The target is an acyl carrier protein from Desulfovibrionaceae, a type of small protein that carries growing acyl chains between enzymes. The binder is a nanobody, numbered sequentially along its chain. All structures and binding calls here come from computation, not experiment.

Target: MQQKTPEEFLQFLADVLMYDEAPLAMQEPFPALVFDSTGKLMLAAAVEQEYGFSLSLDDLVSCRTPGEVYELINKRA

Starting nanobody: QVQLVETGGGLVQPGGSLRLSCTASGFTFDIKVVTWYRQAPGKQRELVAVINLKFGVTNYTDSVRGRFTISRDNTKNMVYLQMNSLKPEDTAVYYCNVNRGDSWGQGTQVTVSS

This is the structural model for those sequences.
């Protein structure tokens, strides 16, 4: 079982979502165009590959910040 | 500026198969993400499939999962969408998009009809 630090997790999200215009922050909302349907599908697949469990789009729709995604992943790990 | 060319569309019977290709030209940057969308007449463009080449992951909308496969030819700058078990509701113009950009090609028409 591999758990990322918050800093490692933010870099993971930035890489998955292809967002490099500004640092993501655990408690700041995602930029709207970054966390769209395409971003969510990419993130769900990347999480399944990295952590071995499935996330649905419904799971991710309830998340507004990187920190909420981090908590969701940690509860299921 | 990236120019996108979609090919491989056509007329096919229900249950048939087609393979679409996405070629990006006029660029000097890495292709990292390719997304397929489709748009039927009078409807909004909808997401179909995505491949993230950096992470080697793919995903699909529920309506095509298990029937469509997105892939890349590592020896060419091409991405494919293999469409199997086609249904009339798959009829649309299919578009690819590169690196989540604002550039769009003309698309390729897929028509599934008896």
């Amino acid at each position: 079982m591999q758990q990322k630090t918050p800093e490692e997790f933010l870099q993971f999200l930035a890489d998955v979502l292809m967002y490099d215009e500004a640092p993501l922050a655990m408690q700041e909302p995602f930029p709207a165009l970054v966390f769209d349907s395409t971003g969510k599908l990419m993130l769900a697949a990347a999480v399944e590959q990295e952590y071995g469990f499935s996330l649905s789009l419904d799971d991710l729709v309830s998340c507004r910040t990187p920190g909420e995604v981090y908590e969701l992943i940690n509860k299921r790990a | 500026q990236v120019q996108l060319v979609e090919t491989g569309g056509g007329l096919v019977q229900p249950g048939g198969s087609l393979r679409l290709s996405c070629t990006a030209s006029g660029f000097t940057f890495d292709i990292k993400v390719v997304t397929w969308y489709r748009q039927a007449p009078g409807k909004q463009r909808e997401l179909v499939a995505v491949i993230n080449l950096k992470f080697g992951v793919t995903n699909y909308t529920d309506s095509v999962r298990g029937r469509f496969t997105i892939s890349r030819d590592n020896t060419k700058n091409m991405v494919y969408l293999q469409m199997n078990s086609l249904k009339p509701e798959d009829t649309a113009v299919y578009y690819c998009n590169v690196n989540r950009g604002d550039s769009w090609g003309q698309g390729t028409q897929v028509t599934v009809s008896s």

The target's site is mostly helical, with hydrophobic residues such as F12, V16, L41 and M42 alongside the loop residues M18, D20 and D36. Each mutant is built on and compared with the parent, the best design so far.

## Mutant 1

Would K32R (CDR1) with G56V and N59D (CDR2) bind the target better or worse than the parent?

Prediction: Much worse. Binder N59 hydrogen-bonds to the backbone of target L41, and aspartate lacks that donor group. However, the mutant has no reliable pose, so the cause is uncertain.

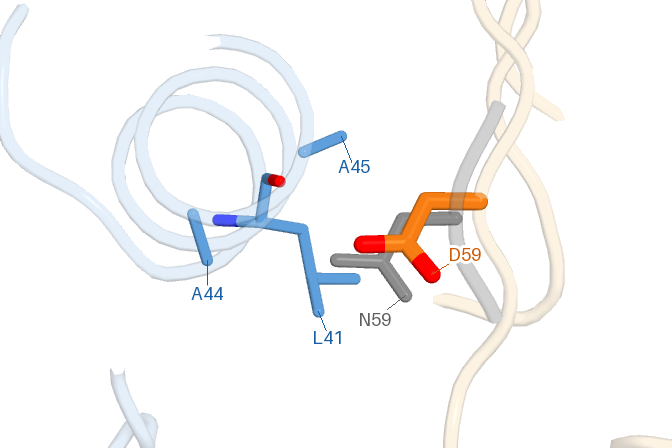
N59D near target L41, A44 and A45, with the old side chain gray, the new one orange and target residues blue. Dashes in these pictures mark polar contacts in a single prediction; the text counts only contacts that most of the models share.

## Mutant 2

How do K32R, N52L, V57A and R100K affect binding strength?

Prediction: It increases greatly, and this becomes the parent. Binder R32 keeps its contact with target M18 and adds salt bridges to D15 and D20. L52 gives up a backbone hydrogen bond to target V16 but offers M42 a hydrophobic partner, while A57 retains its packing. In CDR3, K100 keeps the salt bridge to target D36 and adds packing against M18 and T38. Better charge pairing and packing may both contribute.

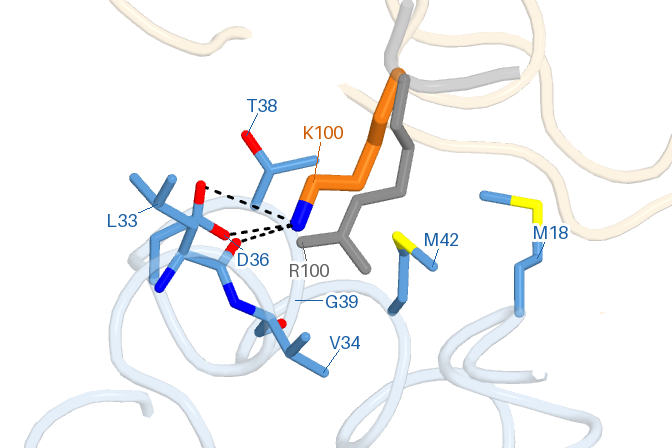
R100K among target M18, L33, V34, D36, T38 and M42.

## Mutant 3

Would you expect V33T, F55L and N59W to destabilise the complex?

Prediction: Yes, severely. In CDR2, binder F55 rests against target F12 and V16, which the smaller leucine only grazes. W59 loses target A45, while T33 keeps valine's contacts. Polar links from binder R32 to target D15 and from framework Y37 to target T38 also disappear.

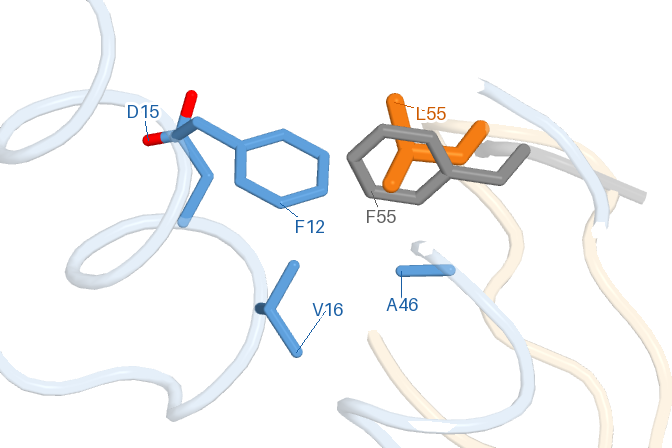
F55L beside target F12, D15, V16 and A46.

## Mutant 4

What is the verdict on V50Q, L52H and T58N, all in CDR2?

Prediction: Strongly detrimental, with no dependable pose. Binder V50 covers target L41 and M42, and L52 also meets M42. Polar replacements probably suit this oily surface poorly. T58 has little contact to lose.

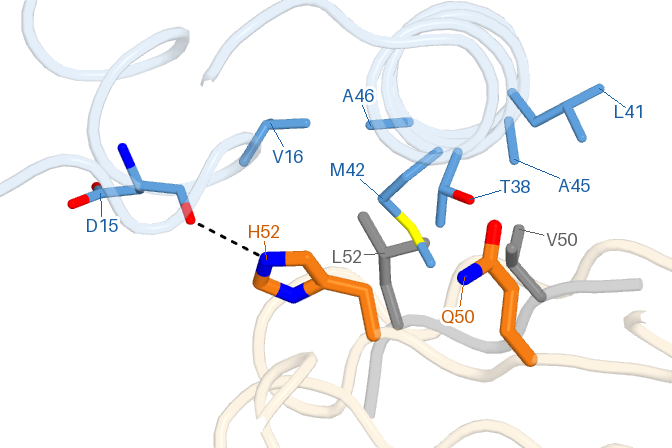
L52H and V50Q near target V16, L41, M42 and A46.

## Mutant 5

Should you expect R32K, V33R and L52N to boost binding?

Prediction: No, expect a steep decline. Two substitutions restore starting residues, and the third puts a long, charged side chain where binder V33 meets target M18 and M42. Crowding is plausible, but no trustworthy pose emerges to show it.

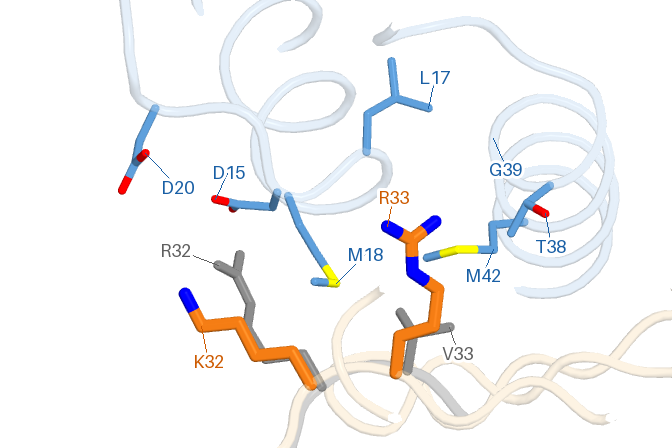
V33R and R32K near target D15, M18, D20 and M42.

## Mutant 6

Could V33A, G56V and N59D weaken the interaction?

Prediction: Unlikely; they should strengthen it, and this becomes the parent. Binder A33 keeps target M18 but releases M42, and V56 hardly touches the target. Binder L52 and F55 both gain packing on target A46, perhaps offsetting R32's lost links to D15 and the like charge D59 brings near target E48. G56V and N59D also appear in mutant 1, so their surroundings seem to matter.

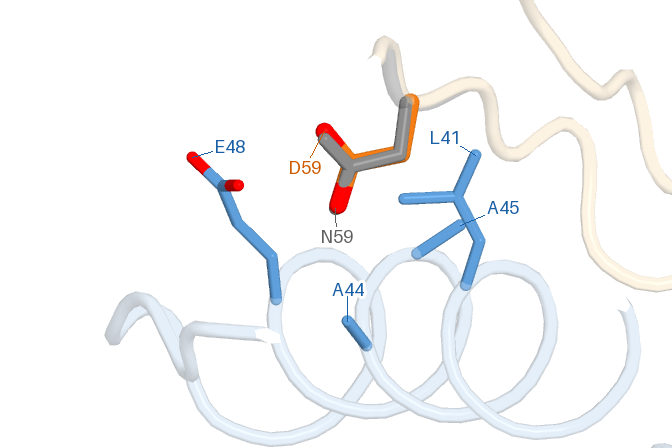
N59D beside target L41, A44, A45 and E48.

## Mutant 7

Would R32G, N99R and K100N bind better or worse than the parent?

Prediction: Far worse. Binder G32 loses the salt bridge to target D20. N100 loses the one to target D36, along with hydrogen bonds to the L33 and V34 backbone. R99 takes over the D36 and V34 links, but moving the charge apparently cannot cover the combined losses.

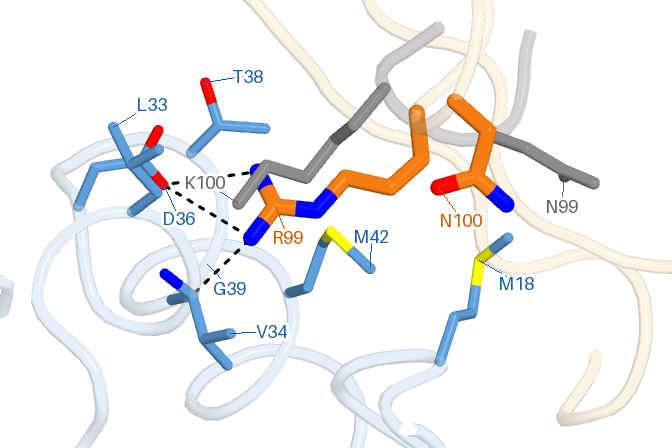
K100N and N99R near target M18, L33, V34 and D36.

## Mutant 8

What do D59N, N99S and K100R do to binding strength?

Prediction: It decreases sharply. Binder R100 still pairs with target D36 but lacks lysine's packing on M18, T38 and M42, and the short S99 scarcely reaches M18. Lost packing may outweigh the hydrogen bond N59 regains to target L41.

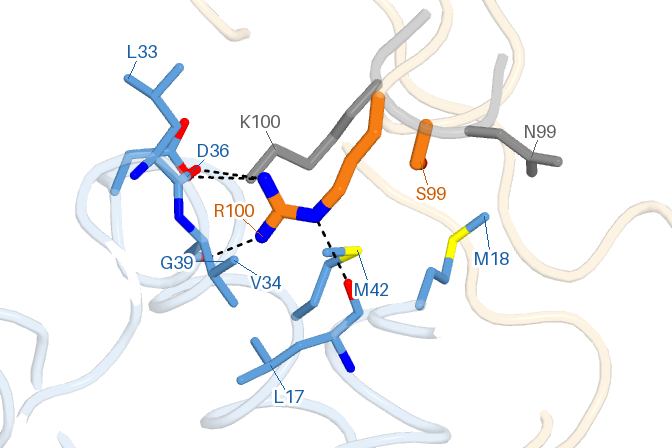
K100R and N99S near target L17, M18, V34 and D36.

## Mutant 9

Are L52R, F55M, D59S and N99Y likely to destabilise the complex?

Prediction: Yes, greatly. Binder M55 loses the ring's contacts with target F12, D15, V16 and A46. R52 also loses A46, S59 loses A45, and binder K54 no longer pairs with target D15. Y99 adds packing on target T38 and M42, seemingly too little to offset the loosened CDR2.

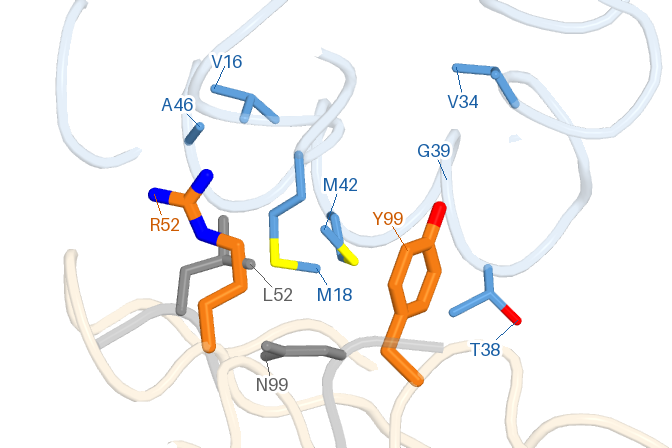
N99Y and L52R near target M18, T38, M42 and A46.

## Mutant 10

How would you judge T35S, L52P and V56P?

Prediction: Highly detrimental, with no convincing pose. Binder T35 and V56 only brush the target, but L52 lies against target M42 and A46. Proline restricts the backbone, so introducing two could distort CDR2.

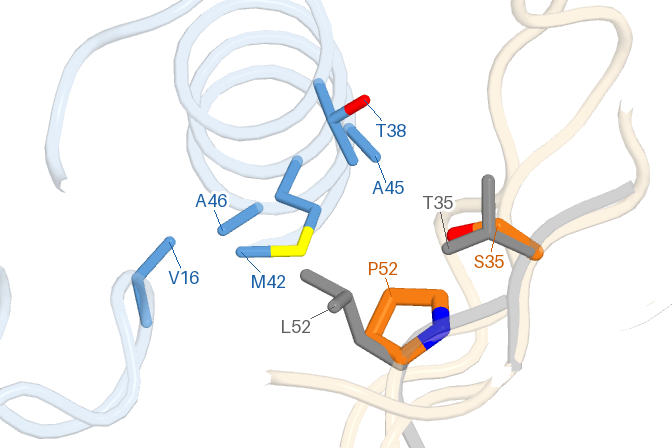
L52P and T35S laid onto the parent's pose, near target T38, M42 and A46.

## Mutant 11

Will T35H, F55M and N99Y boost binding?

Prediction: No, a large drop is likely, and the pose is uncertain. As in mutant 9, a flexible methionine replaces the binder ring that covers target F12 and V16. The bulkier H35 and Y99 might also crowd target T38.

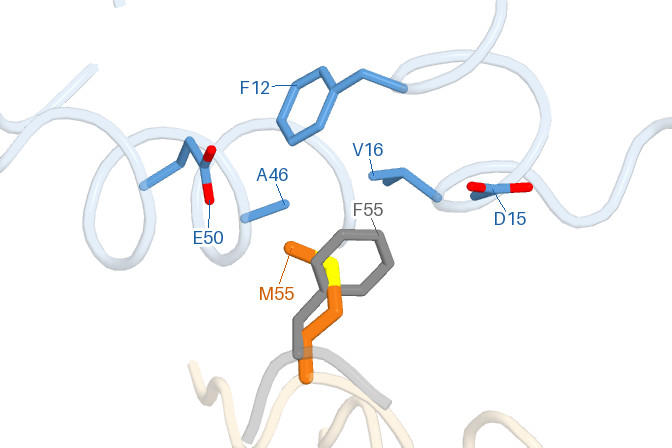
F55M near target F12, D15, V16 and A46.

## Mutant 12

Could A57W, D59M and K100W weaken the interaction?

Prediction: Yes, considerably, leaving no reliable pose. Binder A57 sits against target A45 and Q49, where tryptophan may not fit. M59 removes a negative charge near target E48, but W100 cannot form lysine's salt bridge to D36.

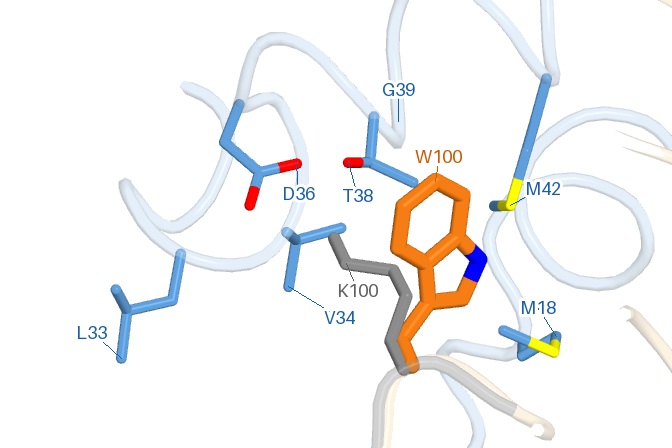
K100W laid onto the parent's pose, near target M18, V34, D36 and M42.

## Mutant 13

Is a mutant with R32K, F55R, T58I and K100Y better or worse than the parent?

Prediction: Much worse. Binder R55 brings charge to the hydrophobic patch at target F12 and V16, while Y100 removes the charge facing target D36. Either could hurt, though the pose is too uncertain to tell.

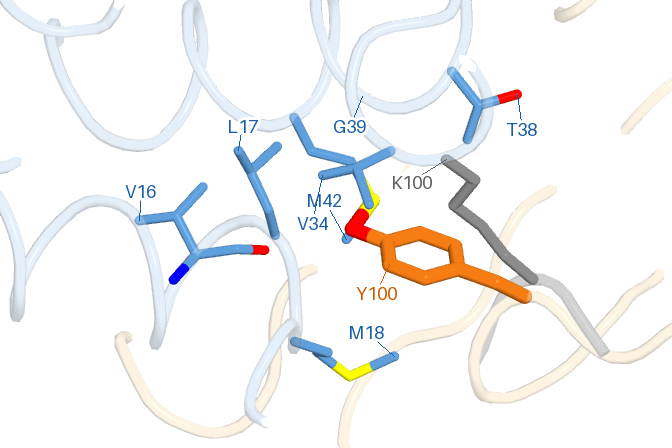
K100Y near target M18, V34, T38 and M42.

## Mutant 14

What impact do A33I, V50I and F55I have on binding strength?

Prediction: It falls steeply, and no pose is dependable. All three stay hydrophobic, so shape may be the issue. Isoleucine adds bulk at binder positions 33 and 50, facing target M18, L41 and M42, and lacks the flat ring of F55.

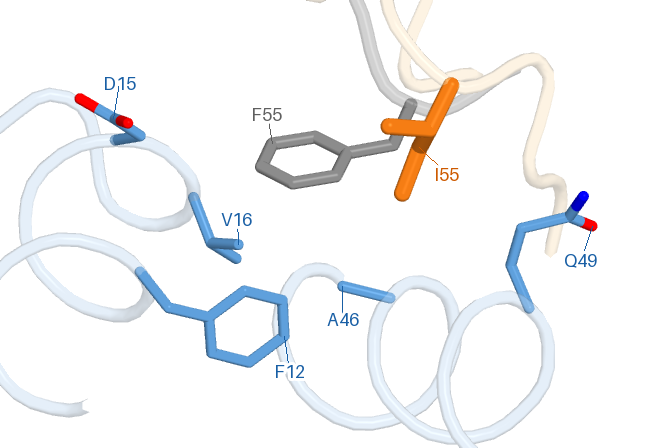
F55I near target F12, V16, A46 and Q49.

## Mutant 15

Would R32V, L52I, F55Y and N99S destabilise the complex?

Prediction: Yes, markedly, with no credible pose. Binder V32 cannot pair with target D20, I52 changes the branching against target M42, and Y55 adds a hydroxyl near a hydrophobic patch. With so many changes, tyrosine's own effect is unknown.

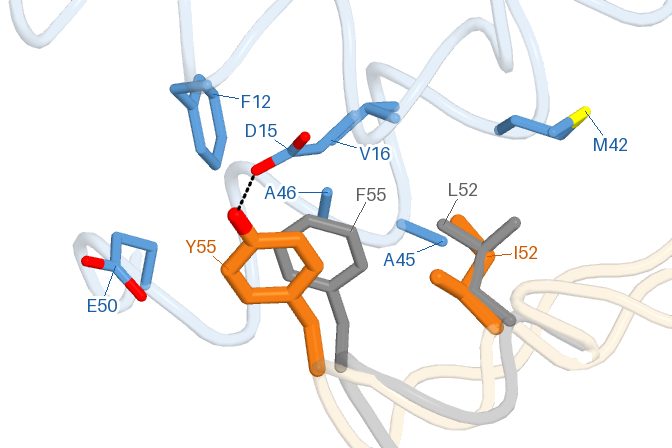
F55Y and L52I near target F12, V16, M42 and A46.

## Mutant 16

What is the verdict on R32K, L52N and K100R?

Prediction: Very detrimental. These reverse most of mutant 2. Binder K32 loses the salt bridge to target D20, and N52 loses its packing on M42 and A46. R100 keeps target D36 but misses T38 and the L33 backbone. Preserving charge alone appears insufficient.

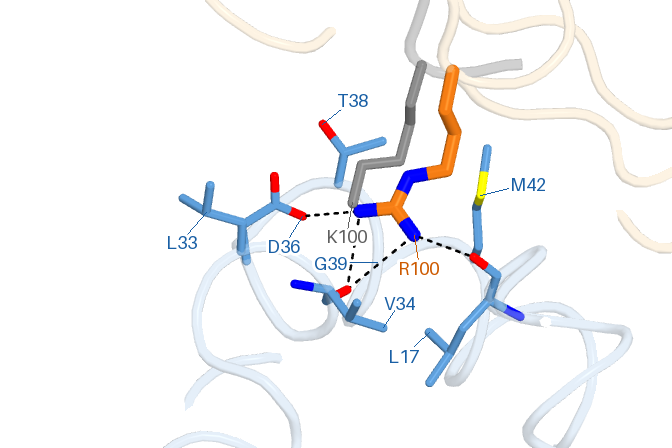
K100R near target L17, L33, V34, D36 and T38.

## Mutant 17

Should K54R, D59N and N99V boost binding?

Prediction: No, expect a major decline. Binder K54 forms a salt bridge with target D15, whereas R54 makes no stable contact. Framework Y37 and L47 lose their links to target T38 and S37, respectively. These losses may outweigh V99's added packing on target M42 and N59's hydrogen bond to L41.

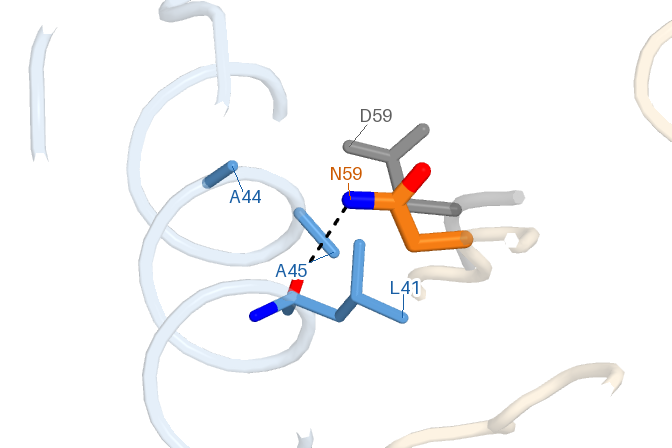
D59N beside target L41, A44 and A45.

## Mutant 18

Could R32E, F55L, A57T and K100L weaken the interaction?

Prediction: Yes, substantially, and no reliable pose is found. Binder E32 would probably repel target D20, L100 cannot pair with target D36, and L55 again removes the aromatic ring.

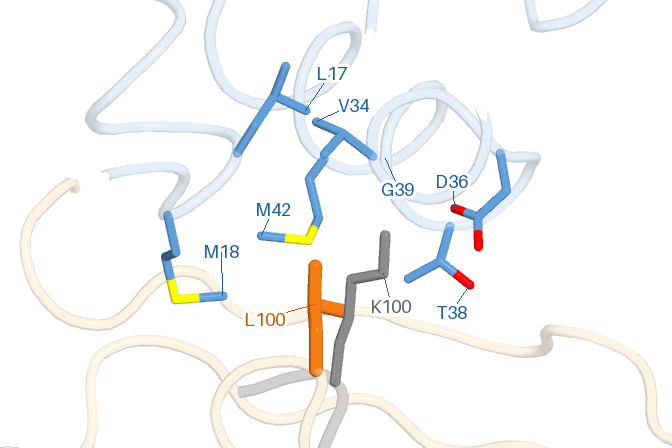
K100L near target M18, V34, D36 and M42.

## What this target wants

Mutant 6 is the best design, with a confidently modelled interface and far better predicted binding than the start. It carries K32R, V33A, N52L, G56V, V57A, N59D and R100K.

Final nanobody: QVQLVETGGGLVQPGGSLRLSCTASGFTFDIRAVTWYRQAPGKQRELVAVILLKFVATDYTDSVRGRFTISRDNTKNMVYLQMNSLKPEDTAVYYCNVNKGDSWGQGTQVTVSS

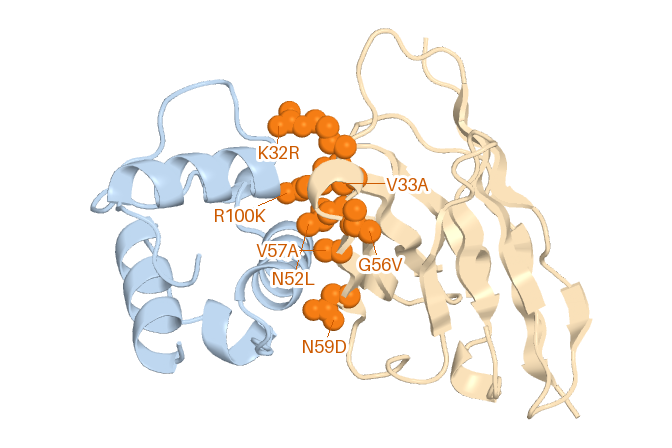
The final complex, with the target pale blue, the binder pale orange and side chains that differ from the start as orange spheres.

Substitutions always come in groups, so preferences at single positions are inferences. The predictions favor a hydrophobic CDR2, with binder V50 and L52 over target M42 and F55 against F12, V16 and A46. They also favor positive charges facing the target's aspartates: binder R32 for D20, K54 for D15 and K100 for D36, with K100 also bonding to the target's L33 and V34 backbone.

Around these, the favored design has small alanines at binder positions 33 and 57, N99 against target M18, and framework Y37 and L47 against target T38. The predictions argue against replacing F55, removing those positive charges or assuming lysine and arginine are interchangeable. They also disfavor polar residues or proline at binder positions 50 and 52 where tried, and bulky side chains at 33 and 57.